# Fitting a helical minibinder to a STAS domain

How do you cover an oily surface without burying the polar groups scattered across it? This site, on a bacterial STAS domain-containing protein, poses that problem: it mixes aromatic and aliphatic side chains with serines and charged residues. Our 88-residue minibinder meets it with two helices.

Target: MQKQADIMIENHHLVVTGDLQFANVMLVYQKSLQQISSCHELVFDFSRLQSSDSSGLALMVEWIRLARQQNKKIRFEHLSEDILSIAKAAGIDGMFNGKNG

Starting binder: NELERELRFHEKLVRSHRKMVKGHEEAIKALKKEIKKLKKEGSGEAKKKLKEAKALLEGAKVFRRVYKELIPLLEAAIAEIKAAIAAQ

Modelled complex:
């Protein structure tokens, strides 16, 4: 059975849910574009994300690029150890540590 | 030892990222073919599917680029770990 992932706005945060993988990451990305356009500051909350492969890291890299293009502050909350270990391995965990608040 | 475990983890990540690049390259090819087919149909339903396919194509190109950018970072880390192991 193919796993599902989603993104939604709750309490002014962009909440990522489900299980991110190759088959669903492009849909989450496309949905996020509309939500990003409606936010002045981007706070991505990963507390409800159950699992992710490297798709989660790739998504976060692109979200940072978009935020920079739009001159918006961005931060990530409740990143899982899975995502953080991949970020550390690539030497880019510093991109996600900052408090851009 | 810990450096050797780190090396294996990084090597697994490089292989995984290369598979992701190939997967998105295959998705791009399939979406281009679908777009070409939908342009020939011209119906209202085909126009809606065309818009969706174009959005997915753009996403696939984005992820191909990002994974391609991450691979050399992982490879640089592998080189550093290998040097550290050799210096033991």
């Amino acid at each position: 059975m193919q796993k599902q992932a989603d993104i939604m706005i709750e309490n002014h945060h962009l909440v990522v849910t489900g299980d991110l993988q190759f088959a669903n990451v492009m849909l989450v990305y496309q949905k996020s574009l509309q939500q990003i356009s409606s936010c002045h500051e981007l706070v991505f909350d990963f507390s409800r994300l159950q699992s992710s492969d490297s798709s989660g890291l790739a998504l976060m890299v692109e979200w940072i690029r978009l935020a920079r293009q739009q001159n918006k502050k961005i931060r990530f909350e409740h990143l899982s150890e899975d995502i953080l270990s991949i970020a550390k391995a690539a030497g880019i965990d510093g991109m996600f540590n900052g408090k851009n608040g | 030892n810990e450096l050797e475990r780190e090396l294996r983890f990084h090597e697994k990540l490089v292989r995984s990222h290369r598979k992701m690049v190939k997967g998105h390259e295959e998705a791009i090819k399939a979406l281009k073919k679908e777009i070409k087919k939908l342009k020939k149909e011209g119906s209202g339903e085909a126009k809606k599917k065309l818009k969706e396919a174009k959005a997915l194509l753009e996403g696939a190109k984005v992820f191909r680029r990002v994974y391609k950018e991450l691979i050399p970072l992982l490879e640089a880390a592998i080189a550093e770990i290998k040097a550290a192991i050799a210096a033991q």

Every structure and every effect on binding here comes from computation, with no experiment behind it. Each mutant carries one swap in the binder and is compared with the baseline, the best design so far.

## Y67L

Q: Y67, on binder helix 2, lies against target S54 and A58 and hydrogen-bonds to S55. Rate Y67L: is it predicted to help, hurt or be neutral?

A: Neutral, so the baseline stays. Leucine keeps only A58. Binder H17 and M20 pick up target S54, perhaps compensating, though M20 leaves target F22 and binder R65 stops packing on target R65.

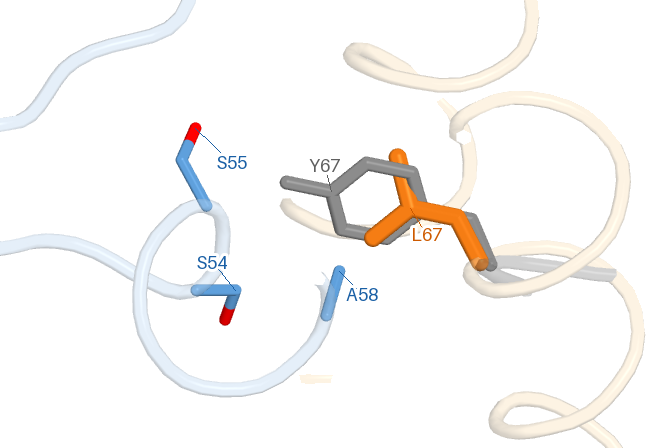
Y67L near target S54, S55 and A58, with the old side chain gray, the new one orange and target residues blue. The close-ups each come from a single predicted structure, whose polar contacts are dashed; the text counts only contacts that most of the models share.

## G59R

Q: G59, on helix 2, just grazes target M26, Y29 and Q30. Would you expect G59R to hurt the interaction?

A: Yes, severely, and the baseline stands. No reliable bound arrangement emerges. The gap is probably too tight for a long, charged side chain.

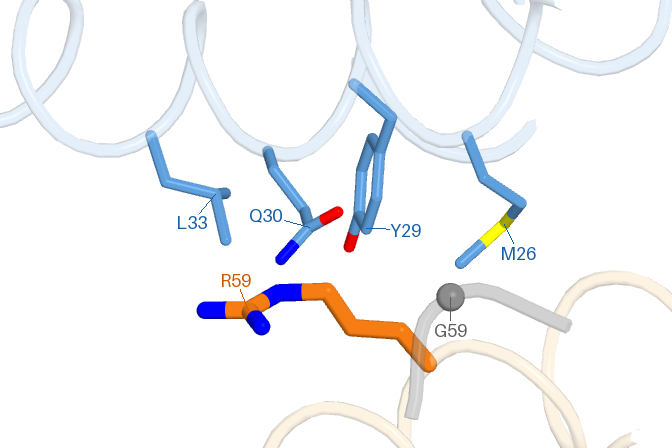
G59R with target M26, Y29, Q30 and L33.

## L13G

Q: L13, on helix 1, rests on target I86. Is L13G predicted to be harmful or helpful to the complex?

A: Very harmful, and we discard it. The mutant cannot be placed on the target with confidence. Glycine likely both removes a hydrophobic contact and loosens the helix.

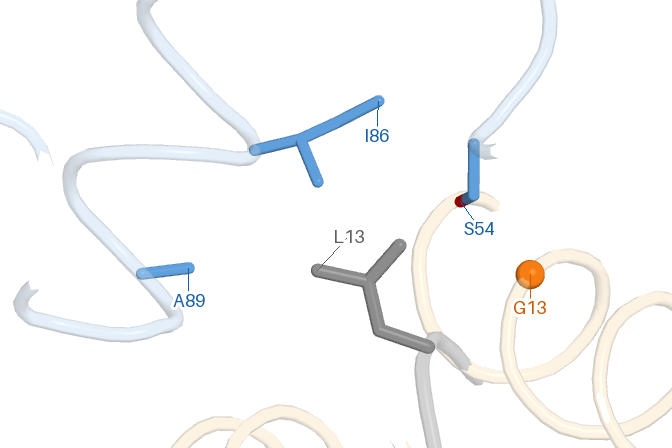
L13G with target S54, I86 and A89.

## F63W

Q: F63, on helix 2, nestles among target V25, M26, Y29, A58 and L59. True or false: F63W is predicted to outperform the baseline.

A: False, it falls far behind, with no dependable binding geometry. Tryptophan is also aromatic, but its double ring probably overfills this pocket.

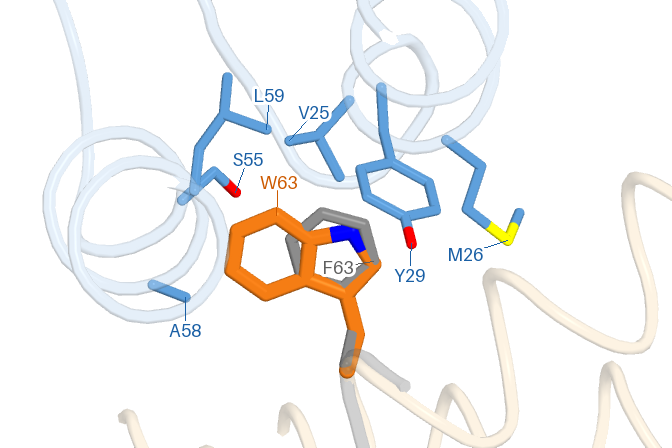
F63W laid onto the earlier design's pose, with target V25, M26, Y29, S55, A58 and L59.

## Y67S

Q: Binder Y67 still touches target S54, S55 and A58. How would you rate Y67S for predicted binding?

A: It hurts, and tyrosine stays. Serine makes no steady contact. Binder H17 and M20 again reach S54, but binder H24, A55 and V62 lose target M26, Q30 and Y29, respectively. A hydroxyl on so short a side chain presumably cannot span the gap.

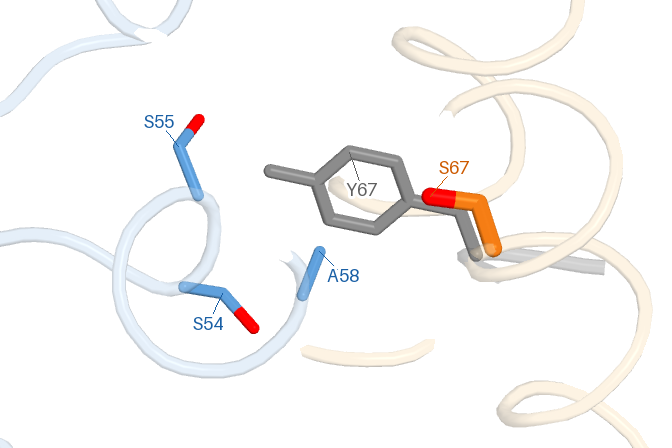
Y67S with target S54, S55 and A58.

## G59A

Q: Binder G59 sits lightly against target M26, Y29 and Q30. Is G59A likely to hurt the modelled interaction?

A: No, it should help, and it becomes the baseline. Alanine packs against M26 and Y29. A methyl group seems to fill a space too small for arginine, and alanine also favors a helix more than glycine does.

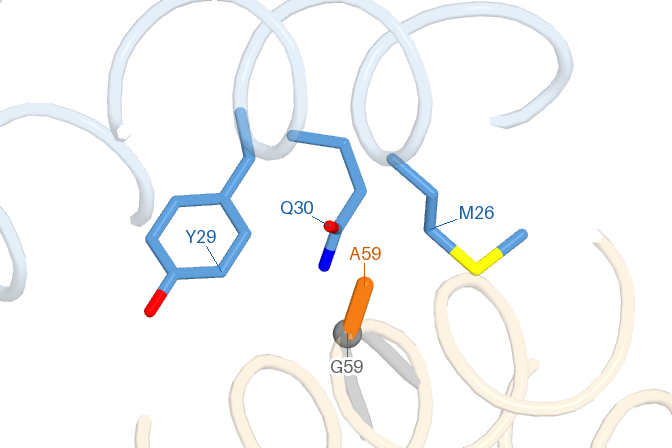
G59A with target M26, Y29 and Q30.

## A27M

Q: A27, on helix 1, has no steady target contact. In the prediction, is A27M harmful or helpful?

A: Harmful, so alanine remains. Methionine reaches target F22 and M26, but binder L56 loses target L27, and binder Y67 loses its hydrogen bond to the S55 backbone. The added bulk may shift the binder enough to cost more than it gains.

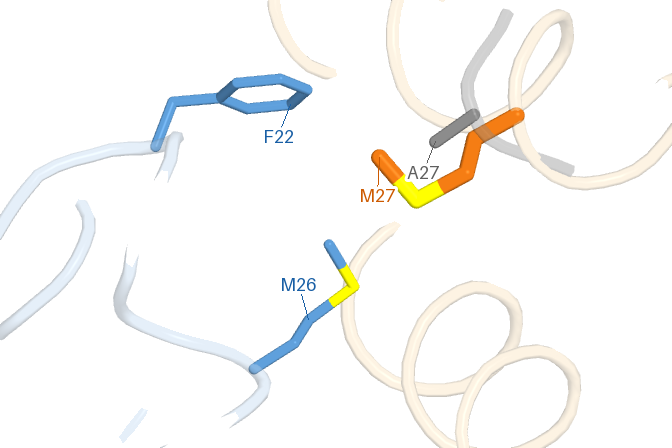
A27M with target F22 and M26.

## F63R

Q: Binder F63 fills the pocket of target V25, M26, Y29, A58 and L59. True or false: F63R should beat the baseline in computed binding.

A: False, it does far worse and is dropped. No trustworthy complex is found. Burying a charge in a hydrophobic pocket is probably too costly.

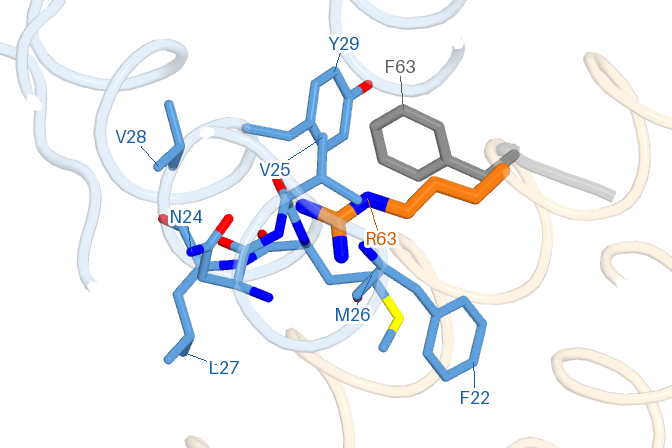
F63R laid onto the earlier design's pose, with target F22, N24, V25, M26, L27, V28 and Y29.

## Y67I

Q: Binder Y67 packs on target S54 and A58 and hydrogen-bonds to S55. Rate the predicted effect of Y67I.

A: It hurts, and we keep tyrosine. Like leucine, isoleucine holds only A58, while binder H17 and M20 gain S54. The contacts don't explain why leucine tied. Isoleucine's β-branching may suit the helix less, but the two were also tried on different baselines.

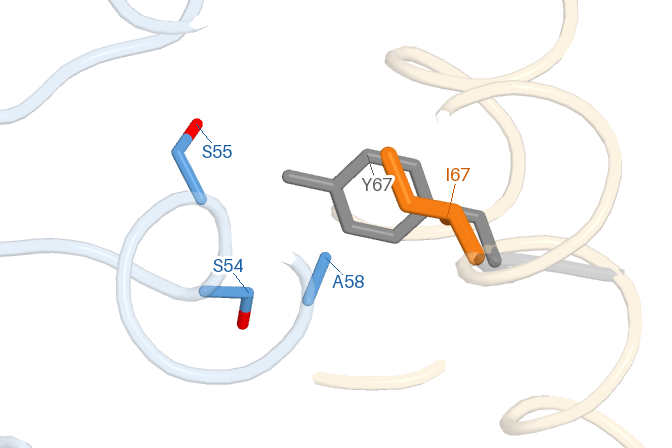
Y67I with target S54, S55 and A58.

## H24F

Q: H24, on helix 1, leans on target F22 and M26. Do you expect H24F to weaken the interaction?

A: No, it is predicted to strengthen it, and it joins G59A in the baseline. Phenylalanine keeps both partners and adds target V25. Binder Y67 trades its hydrogen bond with the S55 side chain for one with the S54 backbone. A nonpolar ring likely suits this oily patch better than polar histidine.

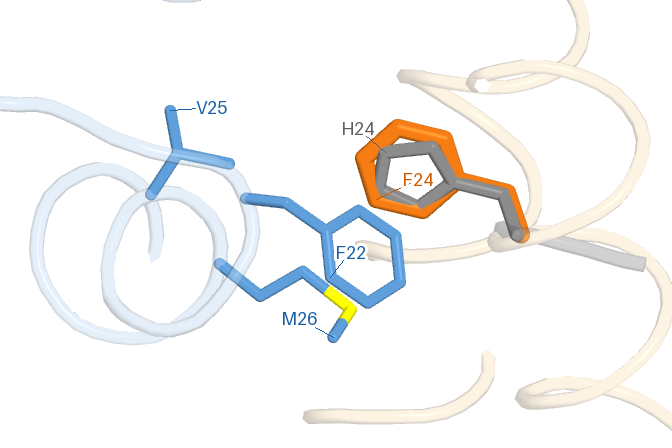
H24F with target F22, V25 and M26.

## H10Y

Q: H10, on helix 1, packs on target A89 and hydrogen-bonds to its backbone. Is H10Y harmful or helpful to the modelled complex?

A: Harmful, so histidine stays. Tyrosine still touches A89, but the hydrogen bond goes, as does binder F9's contact with A89. Histidine's ring nitrogen apparently sits where tyrosine's more distant hydroxyl cannot.

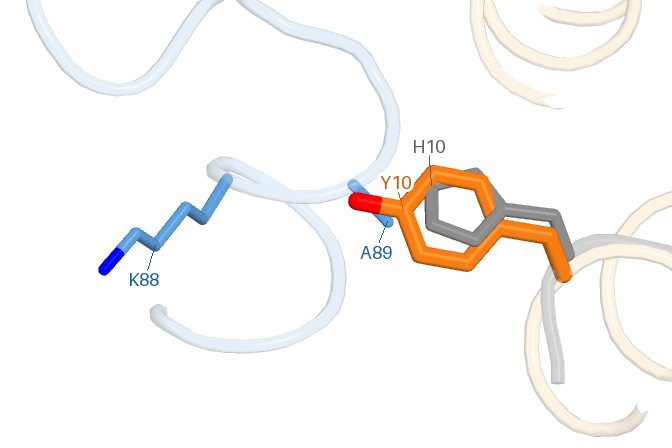
H10Y with target K88 and A89.

## F9L

Q: F9, on helix 1, now touches only target A89. True or false: F9L is predicted to bind better than the baseline.

A: False, the two roughly tie, and the baseline holds. Leucine has no lasting target contact, which suggests that the ring contributes little here.

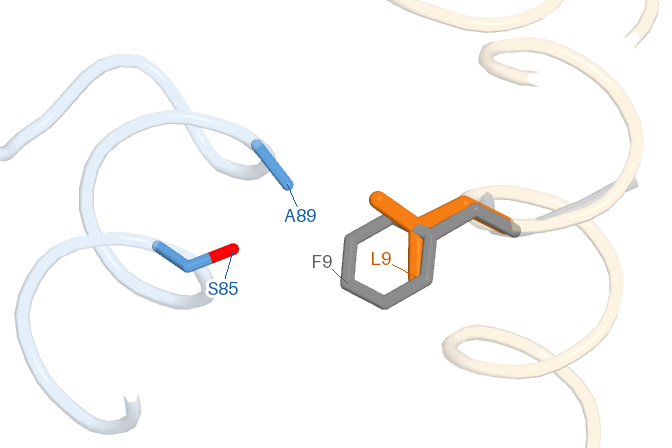
F9L with target S85 and A89.

## E11Q

Q: E11, on helix 1, makes no steady contact with the target. Rate E11Q in the prediction: helps, hurts or neutral?

A: Neutral, and it is not carried forward. Glutamine doesn't engage the target either, so the lost charge probably lies too far away to matter.

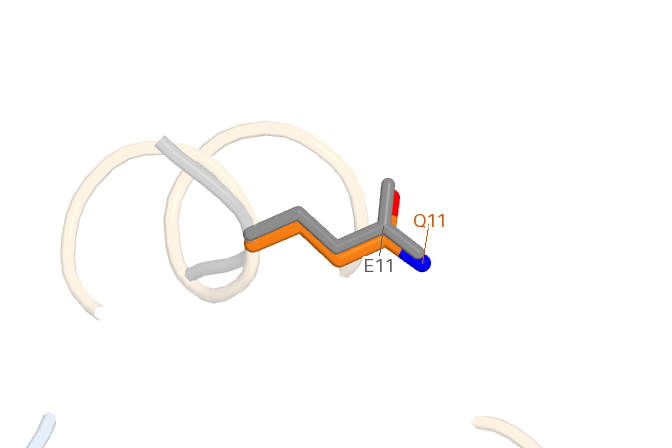
E11Q, with no target residue close enough to be drawn.

## L74G

Q: L74, on helix 2, covers target A89 and A90. Is L74G expected to hurt the interaction?

A: Yes, so we keep leucine. Glycine loses both contacts, binder F9 moves from A89 to target I86, and binder H10 loses its backbone hydrogen bond to A89. Leucine seems to brace this end of the interface.

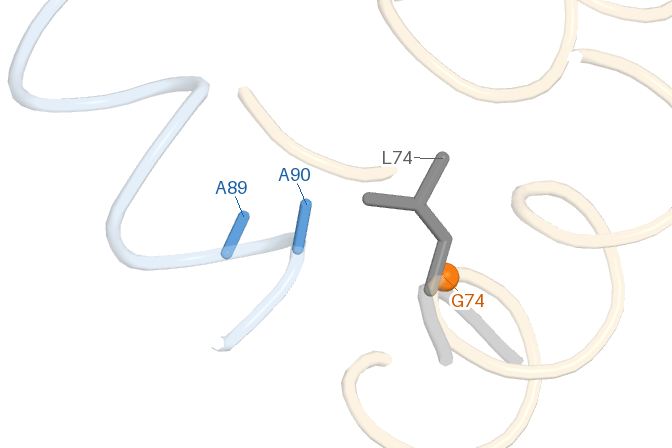
L74G with target A89 and A90.

## F63Y

Q: Binder F63 is surrounded by target V25, M26, Y29, A58 and L59. Is F63Y predicted to harm or help the complex?

A: It does great harm and is set aside. Tyrosine stays in the pocket but loses M26, and binder F24 loses V25, although binder Y67 regains its bond to the S55 side chain. As with tryptophan and arginine, the pocket appears intolerant of extra size or polarity.

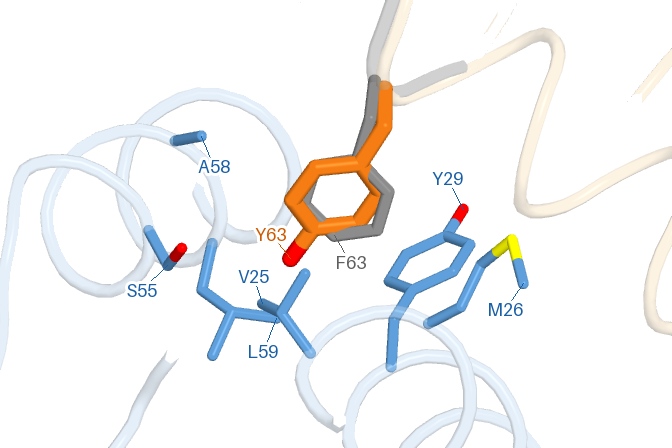
F63Y with target V25, M26, Y29, S55, A58 and L59.

## R65Y

Q: Binder R65, on helix 2, forms a salt bridge with target E62 and packs against the like-charged target R65. True or false: R65Y should outperform the baseline in modelled binding.

A: False, it underperforms badly, and arginine stays. Tyrosine finds no steady partner, and binder V62 loses target Y29. The salt bridge likely outweighs any repulsion between the arginines.

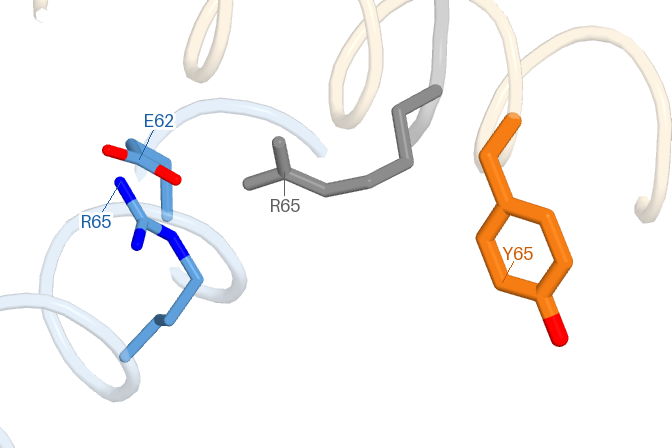
Binder R65Y with target E62 and R65.

## F24L

Q: Binder F24 lies across target F22, V25 and M26. How would you rate F24L for predicted binding?

A: It hurts greatly, so phenylalanine remains. Leucine keeps F22 and M26 but misses V25. Binder L56 loses target L27, and binder Y67 gives up its hydrogen bonds to S54 while gaining one to the S55 side chain. Given histidine's result too, this spot seems to need both a broad ring and a nonpolar surface.

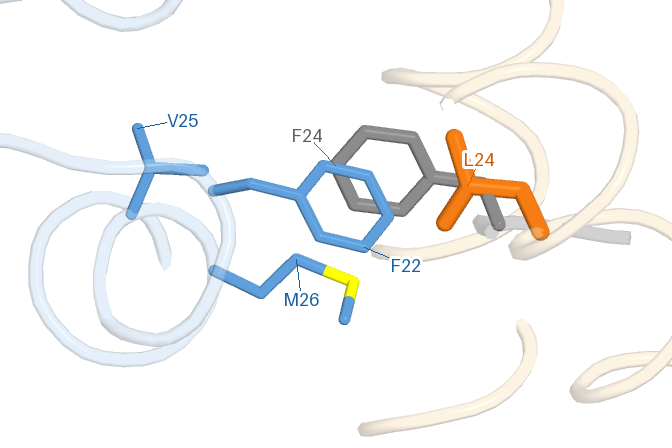
F24L with target F22, V25 and M26.

## What this target wants

The best design carries G59A and H24F. It is predicted to bind better than the start, with a confidently modelled interface.

Final binder: NELERELRFHEKLVRSHRKMVKGFEEAIKALKKEIKKLKKEGSGEAKKKLKEAKALLEAAKVFRRVYKELIPLLEAAIAEIKAAIAAQ

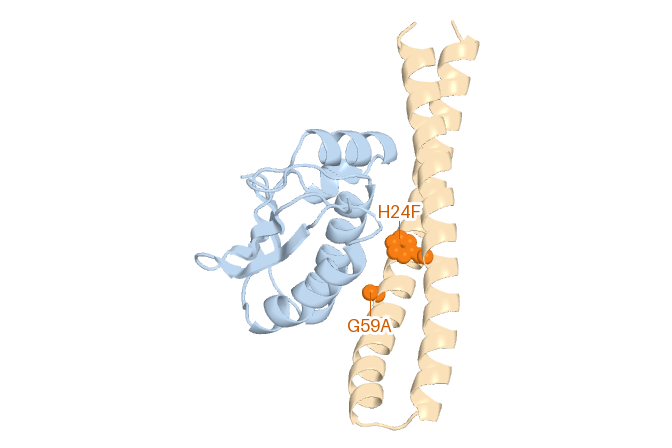
The final complex, with the target pale blue, the binder pale orange and the side chains that differ from the start as orange spheres.

The predictions favor a closely fitted hydrophobic center: phenylalanine at binder position 63 in the pocket of target V25, M26, Y29, A58 and L59, another at 24 over target F22, V25 and M26, and a small alanine at 59. They also favor keeping binder L13 on target I86 and binder L74 on target A89 and A90.

Polar groups do best where they have partners, with binder R65 facing target E62 and binder H10 bonding to the target A89 backbone. At binder position 67, tyrosine reaches the target's serines, though leucine matched it in the starting design. Positions 9 and 11 tolerate the swaps tried.

In the binder, the predictions argue against anything larger or more polar at 63, arginine at 59, methionine at 27, leucine at 24, glycine at 13 or 74, tyrosine at 10 or 65, and serine or isoleucine at 67.